Scientist: The target is a glutaredoxin family protein from Oceanidesulfovibrio: MTKPKLFALSTCVHCAKVKELLISLNVDFDTLYVDRLAGDERNHRMRELKGYNPEISFPTLVVGDQVVIGAKEQRIREILLGE

The starting antibody Fv, numbered sequentially along each chain, is: VH: EVQLVESGGGLVQPGGSLRLSCAASGFDLNIYRINWVRQAPGKGLEWVGEIINIFGWGTTHYAESVKGRFTISRDDSKNSLYLQMNSLKTEDTAVYYCARRSISGGDDDDDPGGFDPWGQGTTVTVSS VL: DIVMTQTPLSLSVTPGQPASISCKSSQSLLHKNGNTYLNWVLQKPGQSPQRLIYEVSNRASGVPDRFSGSGSGTDFTLKISRVEAEDVGVYYCMQSLELPTFGQGTKLEIK

Here is the predicted structure of the unmutated complex.
Amino acid sequence: MTKPKLFALSTCVHCAKVKELLISLNVDFDTLYVDRLAGDERNHRMRELKGYNPEISFPTLVVGDQVVIGAKEQRIREILLGE
Amino acid sequence: EVQLVESGGGLVQPGGSLRLSCAASGFDLNIYRINWVRQAPGKGLEWVGEIINIFGWGTTHYAESVKGRFTISRDDSKNSLYLQMNSLKTEDTAVYYCARRSISGGDDDDDPGGFDPWGQGTTVTVSS
Amino acid sequence: DIVMTQTPLSLSVTPGQPASISCKSSQSLLHKNGNTYLNWVLQKPGQSPQRLIYEVSNRASGVPDRFSGSGSGTDFTLKISRVEAEDVGVYYCMQSLELPTFGQGTKLEIK
Repeated sequence: MTKPKLFALSTCVHCAKVKELLISLNVDFDTLYVDRLAGDERNHRMRELKGYNPEISFPTLVVGDQVVIGAKEQRIREILLGE
Repeated sequence: EVQLVESGGGLVQPGGSLRLSCAASGFDLNIYRINWVRQAPGKGLEWVGEIINIFGWGTTHYAESVKGRFTISRDDSKNSLYLQMNSLKTEDTAVYYCARRSISGGDDDDDPGGFDPWGQGTTVTVSS
Repeated sequence: DIVMTQTPLSLSVTPGQPASISCKSSQSLLHKNGNTYLNWVLQKPGQSPQRLIYEVSNRASGVPDRFSGSGSGTDFTLKISRVEAEDVGVYYCMQSLELPTFGQGTKLEIK
């Protein structure tokens, strides 16, 4: 299974909910806090996010070729657990 | 409590300039996307432009019809943004709304790209 | 810019009867993430626009079941199964795949 990548803001309540869900499912994942980036790295990551989510919103969870936009718990469970 | 208020509309001659203001209250403009949308008399909605602001990552985008003539800027000290309109044409006559576009989405029934709130609008008339 | 074309531009409907509005885009609204970025909004008389439907068929919070969206690629439809008096206003399709653009609007009136 491809390691999930979570695009997030550090002050975002919905981002925290998704992170807590992933932890509760014992999933190994990366969190990218876009508001903590600067300069070229931030620009690069914002363009990457736009490639997955043209509306540029948070959270955005990427699992392989699948993208979940928003804190959609049922969808996240379906992707990660096969439900 | 979350509110946007537009101001600065008025009558201006073709070729003239006008600056609209959008004052925000109840939220911080630094992590929100603010859009300008206009509605000509008796016509539909037309998106004009946006400013995307995520803690220093900032960009502006404009509709082709206003690119090169309109500029969106912000003043964080006043929790406000501006629409500078130059080289105005009669077809720019409209009610101008600012609207917040959410960058954070929640549960199954949320659209994180939705426009909410909208201001009440300010009227720009471009006429000789 | 992606051009959005609505038909009809005006509808007059007897309460309780269905209504259907078509929207066509100048290019596909399907993104490689699998989502199709077609939205419907309503502007009631004297009000700011409000969300109705996002990603073709998902009703926004508080939108009654009588509203449904369908379509794919470049062809989309909004249906109201039974029109009620509070449904009057102007309906817009809008694409959010790129810089937003709106259809011309469809005015719904009660007859």

All structures and binding effects here are model predictions, with nothing measured.

What does light-chain p.Ser96Thr do to target engagement?

Colleague: It probably strengthens it, and this candidate becomes the reference. Position 96 loses its hydrogen bond to target Glu55, and CDR-H3 loses backbone bonds. However, heavy-chain Ile54 and Trp57 settle against target Ile56 and heavy-chain Arg33 bonds to the target Pro54 backbone, which may compensate.

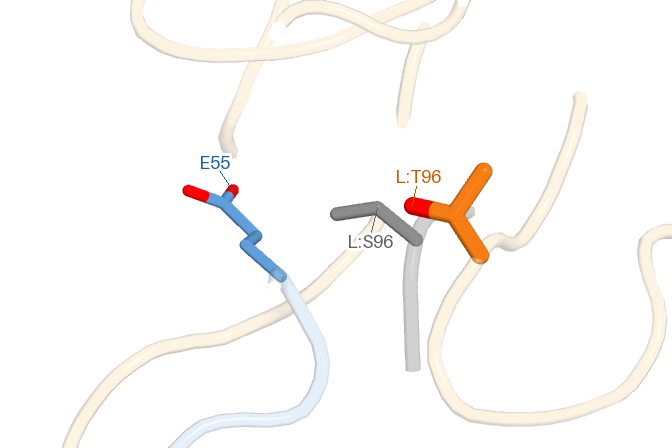
Light-chain p.Ser96Thr, with the old side chain gray, the new one orange and target Glu55 blue. Here and below, any dashes link polar atoms that lie close in one sampled model; the text goes by what most predictions agree on, which may be fewer bonds.

Scientist: How would you classify heavy-chain p.Gly105Ala?

Colleague: Affinity-enhancing in the prediction, so it joins the reference. Glycine only grazes target Phe58, whereas alanine makes a backbone hydrogen bond with target Ala71. Heavy-chain Ser104 also gains bonds to target Lys72 and the Ile69 backbone. Being less flexible, alanine may steady CDR-H3.

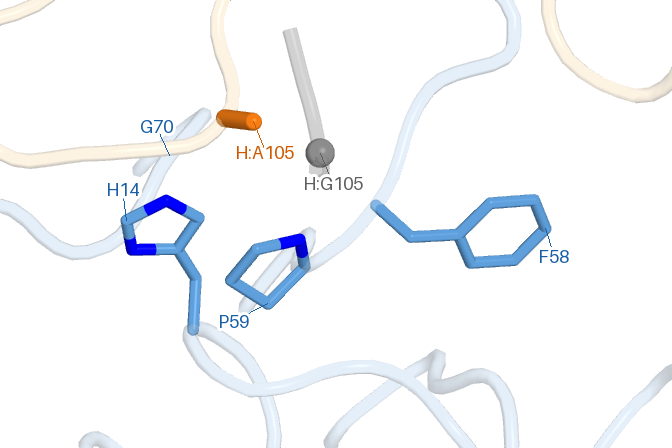
Heavy-chain p.Gly105Ala near target His14, Phe58, Pro59 and Gly70, old binder overlaid on the new pose.

Scientist: Briefly, how does heavy-chain p.Ile103Leu change binding?

Colleague: It sharply erodes predicted binding. Both side chains rest on target Ser57, but heavy-chain Ser104 and Gly106 lose their bonds to target Lys72, and Ser104 also releases target Ile69. This loop arrangement may depend on isoleucine's branching near the backbone.

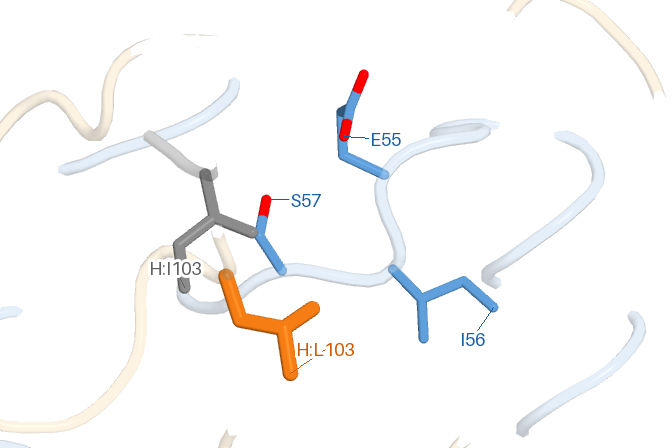
Heavy-chain p.Ile103Leu beside target Glu55, Ile56 and Ser57.

Scientist: Suppose heavy-chain p.Ile31Leu and p.Asp108Ser were present. Would this be a poorer binder?

Colleague: Yes, a far poorer one is predicted. Position 31 in CDR-H1 loses its faint touch on target Leu9, while 108 has no stable contact either way. CDR-H3 bonds to target Ile69, Ala71 and Lys72 disappear, but neither mutation can be blamed individually.

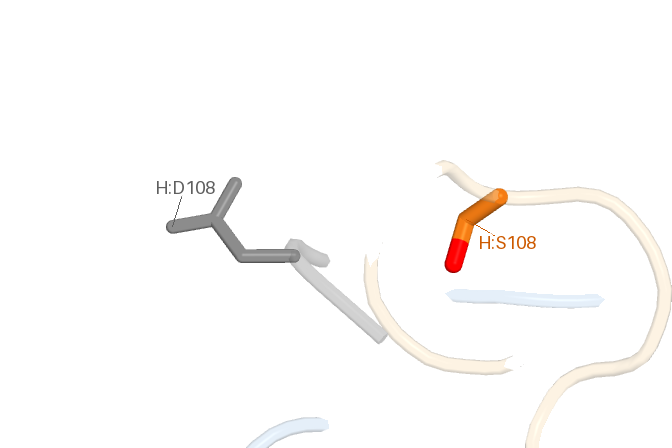
Heavy-chain p.Asp108Ser, old binder overlaid, with no target residue nearby.

Scientist: Tell me if heavy-chain p.Asp116Tyr compromises binding.

Colleague: Yes, severely, in the model. Neither residue holds the target, yet the same CDR-H3 bonds go, even as light-chain Thr96 gains one to target Glu55. A bulky ring at the loop's base may reshape it.

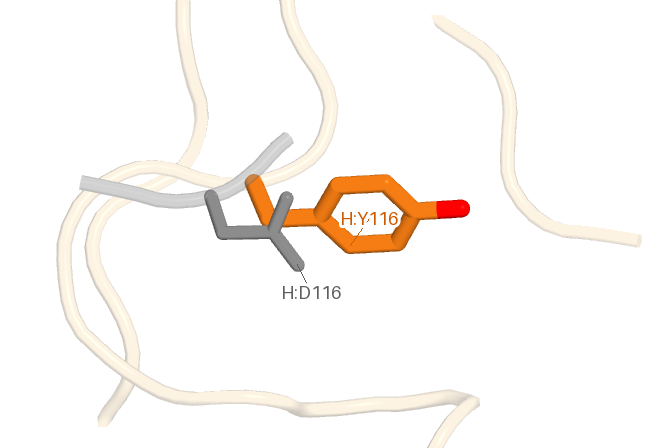
Heavy-chain p.Asp116Tyr, old binder overlaid, with no target residue nearby.

Scientist: What do you predict for heavy-chain p.Asp107Glu?

Colleague: Probably much weaker engagement. Aspartate lies against target Ala71 and Lys72. Glutamate keeps neither contact, and the heavy-chain Gly106 backbone lets go of that lysine. The charge is unchanged, so the extra length seems to fit badly.

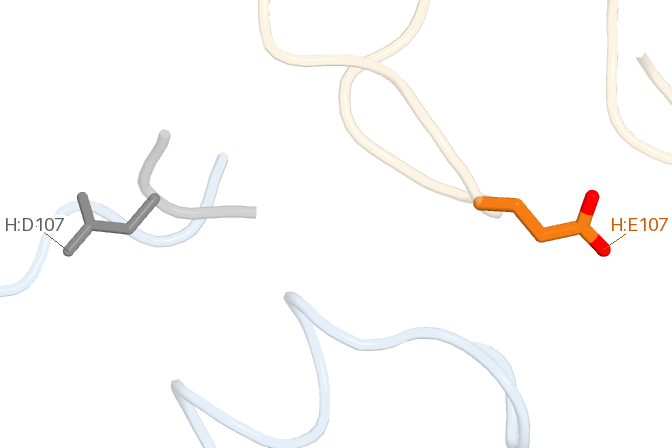
Heavy-chain p.Asp107Glu, old binder overlaid, with no target residue in range.

Scientist: Is light-chain p.Leu99Asp enhancing, reducing or neutral?

Colleague: Affinity-reducing, as computed. This CDR-L3 position has no lasting target contact before or after. CDR-H3 again loses bonds to target Ile69, Ala71 and Lys72, though the contacts don't show why.

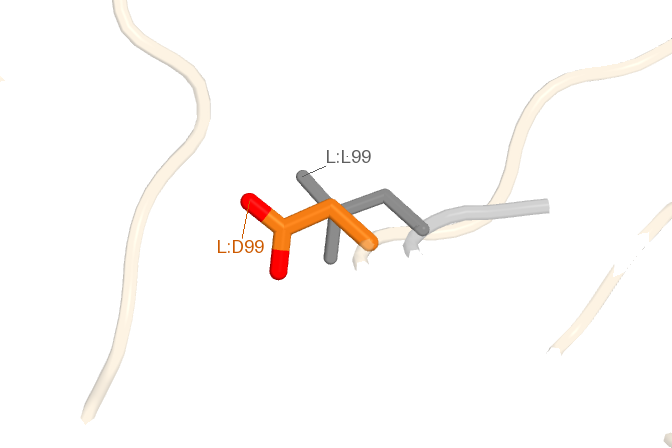
Light-chain p.Leu99Asp, with no target residue nearby.

Scientist: How do heavy-chain p.Ile52Ala and p.Gly106Ser together change binding?

Colleague: They are expected to erode it greatly. In the reference, Ile52 in CDR-H2 meets target Ile56, and the Gly106 backbone bonds to target Lys72. This candidate cannot be placed reliably on the target, so lost hydrophobic bulk or lost loop flexibility are only guesses.

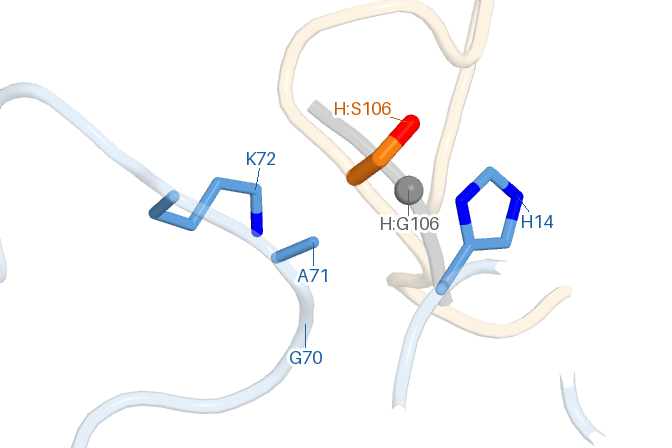
Heavy-chain p.Gly106Ser with target His14, Gly70, Ala71 and Lys72.

Scientist: Would heavy-chain p.Ser104Gln make a poorer binder?

Colleague: Yes, by prediction. Serine bonds to target Glu55, Ile69 and Lys72, whereas the longer glutamine merely brushes target Ser57 and Phe58. Heavy-chain Ile103 and Ala105 gain backbone bonds with that phenylalanine, but Ala105 loses target Ala71. Here the trade appears unfavorable.

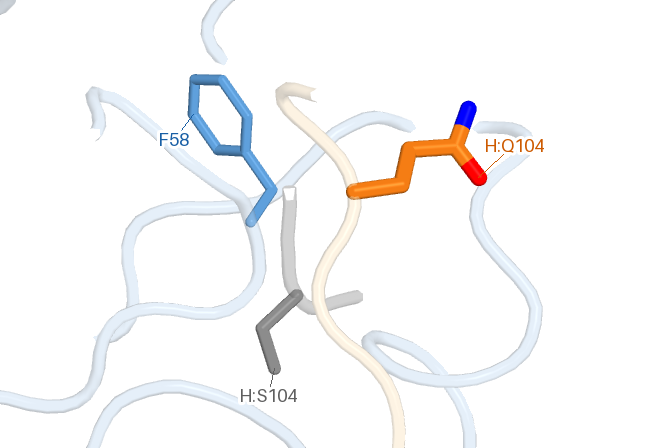
Heavy-chain p.Ser104Gln near target Phe58, old binder overlaid.

Scientist: Do heavy-chain p.Arg101Lys and p.Gly106Leu compromise binding?

Colleague: Yes, modelled binding suffers badly. Lysine sits against target Glu55, which arginine only skims, but position 106 exchanges its backbone bond to target Lys72 for a glancing touch on target His14. Heavy-chain Ser104 and Ala105 lose bonds too. The two mutations' effects can't be separated.

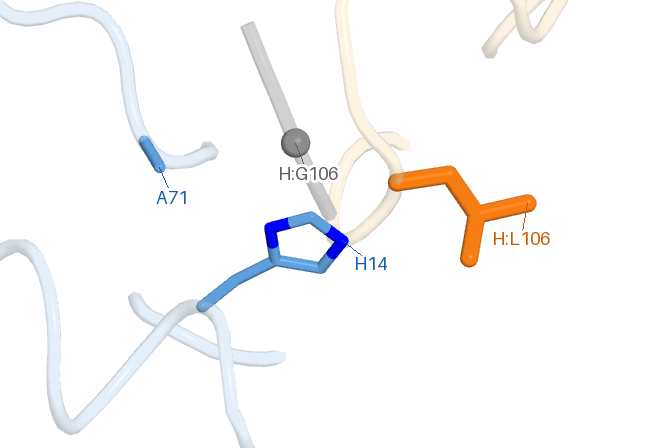
Heavy-chain p.Gly106Leu with target His14 and Ala71.

Scientist: Predict the consequence of heavy-chain p.Arg33Gly with p.Gly56Ala.

Colleague: Probably weaker engagement. Arg33 in CDR-H1 bonds to the target Pro54 backbone and leans on target Ile56, and glycine does neither. Heavy-chain position 56 loses a marginal contact with target Arg42, and heavy-chain Asp107 approaches the like-charged target Glu73. Any of these could contribute.

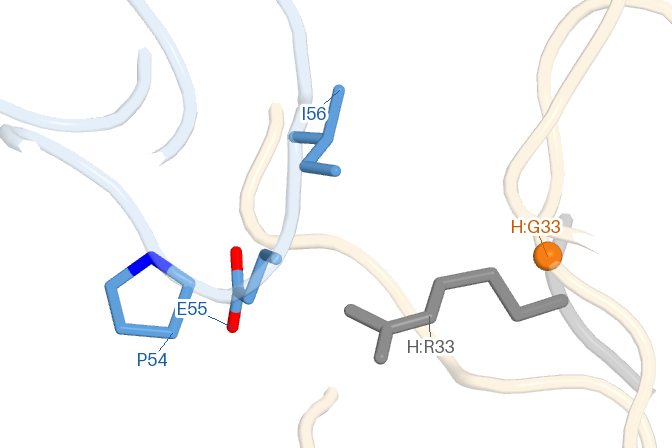
Heavy-chain p.Arg33Gly with target Pro54, Glu55 and Ile56.

Scientist: Which class does light-chain p.Asn33Ile fall into?

Colleague: Strongly affinity-reducing, the model says. Isoleucine keeps the CDR-L1 contact with target Val67 and adds target Pro54 and Ile69, but cannot make asparagine's hydrogen bond to the target Tyr52 backbone. Light-chain His31 also loses its bond to target Gly51. Polar anchoring seems to matter more here than added hydrophobic contact.

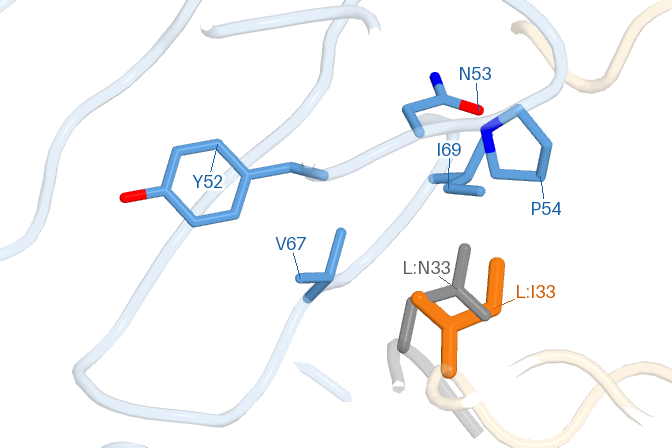
Light-chain p.Asn33Ile among target Tyr52, Asn53, Pro54, Val67 and Ile69.

Scientist: Explain how heavy-chain p.Ser104Gln plus p.Gly113Pro changes binding.

Colleague: The pair boosts predicted binding, and both enter the reference. Gln104 gives up serine's bonds to lie against target Cys12, while Pro113 just reaches target Glu55, where glycine had no stable contact. Heavy-chain Ile31 now meets target Leu9, and heavy-chain Arg33 shifts its bonding from target Pro54 to the Glu55 and Ile56 backbone. Since glutamine alone fares worse, proline makes the difference in this pairing, perhaps by stiffening CDR-H3.

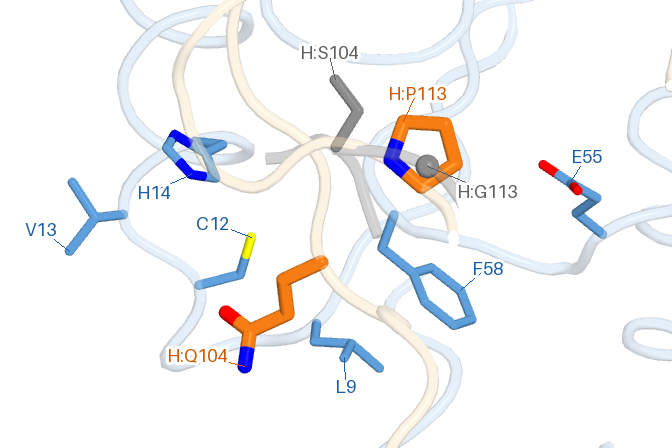
Heavy-chain p.Ser104Gln and p.Gly113Pro with target Leu9, Cys12, His14, Glu55 and Phe58, old binder overlaid.

Scientist: With heavy-chain p.Trp57Leu, would it bind more poorly?

Colleague: No, it is predicted to be about as good, and the reference keeps tryptophan. The ring covers target Ala38 and Arg42. Leucine retains the arginine contact and adds a backbone hydrogen bond to it, and heavy-chain Ile54 reaches it too, so the ring looks dispensable.

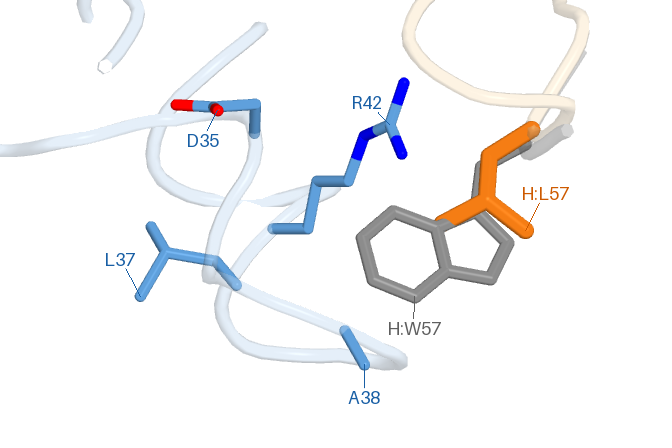
Heavy-chain p.Trp57Leu with target Asp35, Leu37, Ala38 and Arg42.

Scientist: Does heavy-chain p.Pro113Lys compromise binding?

Colleague: Yes, computed binding weakens. Lysine finds no steady partner, even in target Glu55. Heavy-chain Ile54, Asp107 and Asp110 come away from target Leu9, Lys72 and His14, respectively. That fits proline acting through loop shape.

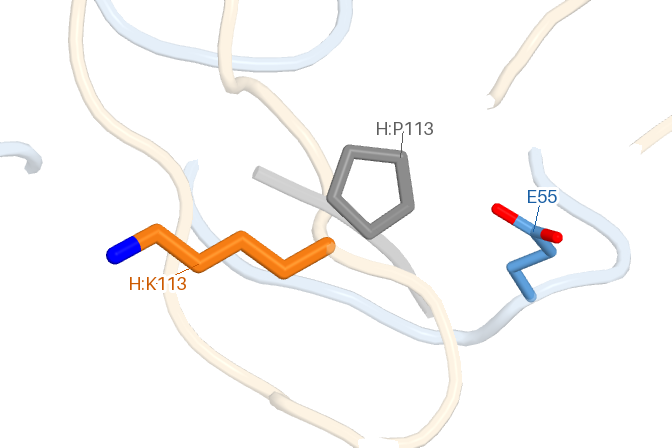
Heavy-chain p.Pro113Lys near target Glu55.

Scientist: What follows for engagement from heavy-chain p.Ile103Leu with p.Gln104Phe?

Colleague: Probably no change, so the reference stands. Leucine keeps the backbone bond with target Phe58 but no longer rests against it. Phenylalanine contacts target Cys12, as glutamine does, and adds target Leu9 without evident benefit.

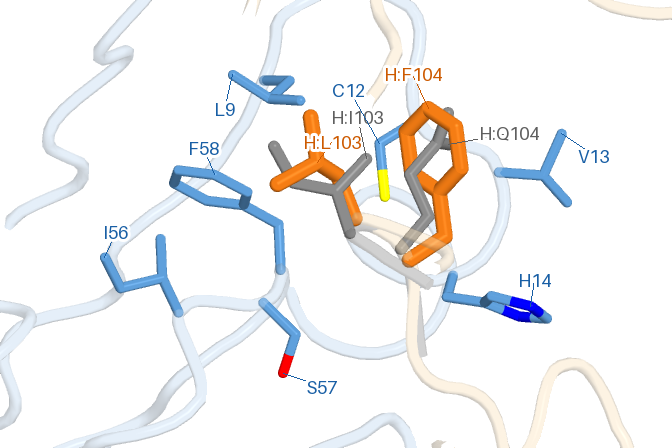
Heavy-chain p.Ile103Leu and p.Gln104Phe with target Leu9, Cys12, Ile56 and Phe58.

Scientist: Classify heavy-chain p.Ile103Leu alone on this reference.

Colleague: Neutral in the prediction, and not carried forward. The side chain moves from target Phe58 to Ile56, while the backbone bond with target Phe58 survives. This mutation is very costly on the earlier reference, so its effect apparently depends on how the loop sits.

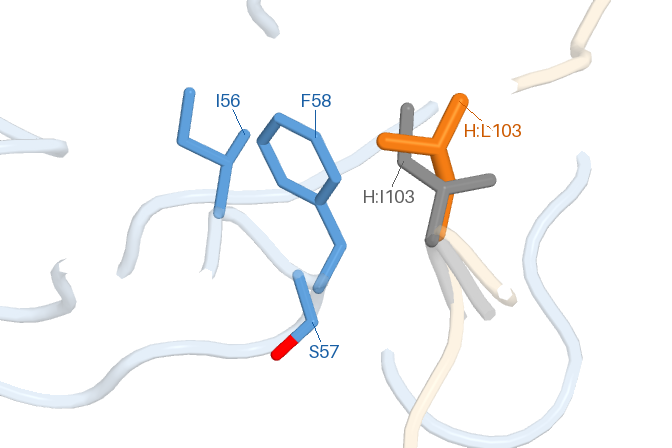
Heavy-chain p.Ile103Leu beside target Ile56, Ser57 and Phe58.

Scientist: Which candidate is best overall?

Colleague: The one with light-chain p.Ser96Thr and heavy-chain p.Ser104Gln, p.Gly105Ala and p.Gly113Pro. Its interface is confidently modelled, and it is predicted to bind far better than the start: VH: EVQLVESGGGLVQPGGSLRLSCAASGFDLNIYRINWVRQAPGKGLEWVGEIINIFGWGTTHYAESVKGRFTISRDDSKNSLYLQMNSLKTEDTAVYYCARRSIQAGDDDDDPPGFDPWGQGTTVTVSS VL: DIVMTQTPLSLSVTPGQPASISCKSSQSLLHKNGNTYLNWVLQKPGQSPQRLIYEVSNRASGVPDRFSGSGSGTDFTLKISRVEAEDVGVYYCMQTLELPTFGQGTKLEIK

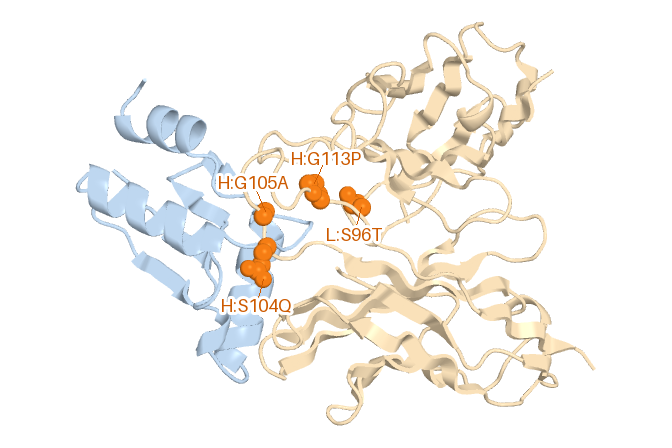
The final complex, with the target pale blue, the binder pale orange and side chains that differ from the start as orange spheres.

Scientist: So what does this target want from a binder?

Colleague: The predictions favor hydrogen bonds to its exposed loop backbone. Heavy-chain Ile103, Ala105 and Gly106 pair backbone to backbone with the target at Phe58 and Ala71, apparently helped by alanine at 105 and proline at 113. Polar side chains do similar work: heavy-chain Arg33 at target Glu55 and Ile56, and light-chain His31 and Asn33 at target Gly51 and Tyr52.

Target Glu55 also takes a salt bridge from heavy-chain Arg101 and a hydrogen bond from light-chain Thr96. Hydrophobic heavy-chain Ile54 covers target Leu9, Met46 and Phe58, while CDR-H3 aspartates meet target His14 and Lys72. In this arrangement, the heavy chain tolerates leucine at 57 or 103, and phenylalanine at 104 alongside Leu103.

The predictions argue against making light-chain Asn33 hydrophobic, lengthening heavy-chain Asp107 or replacing heavy-chain Pro113 with lysine. Both candidates that enlarge heavy-chain Gly106 fare badly, though each carries another mutation. Even positions without target contact, such as heavy-chain Asp116 and light-chain Leu99, can be costly to change.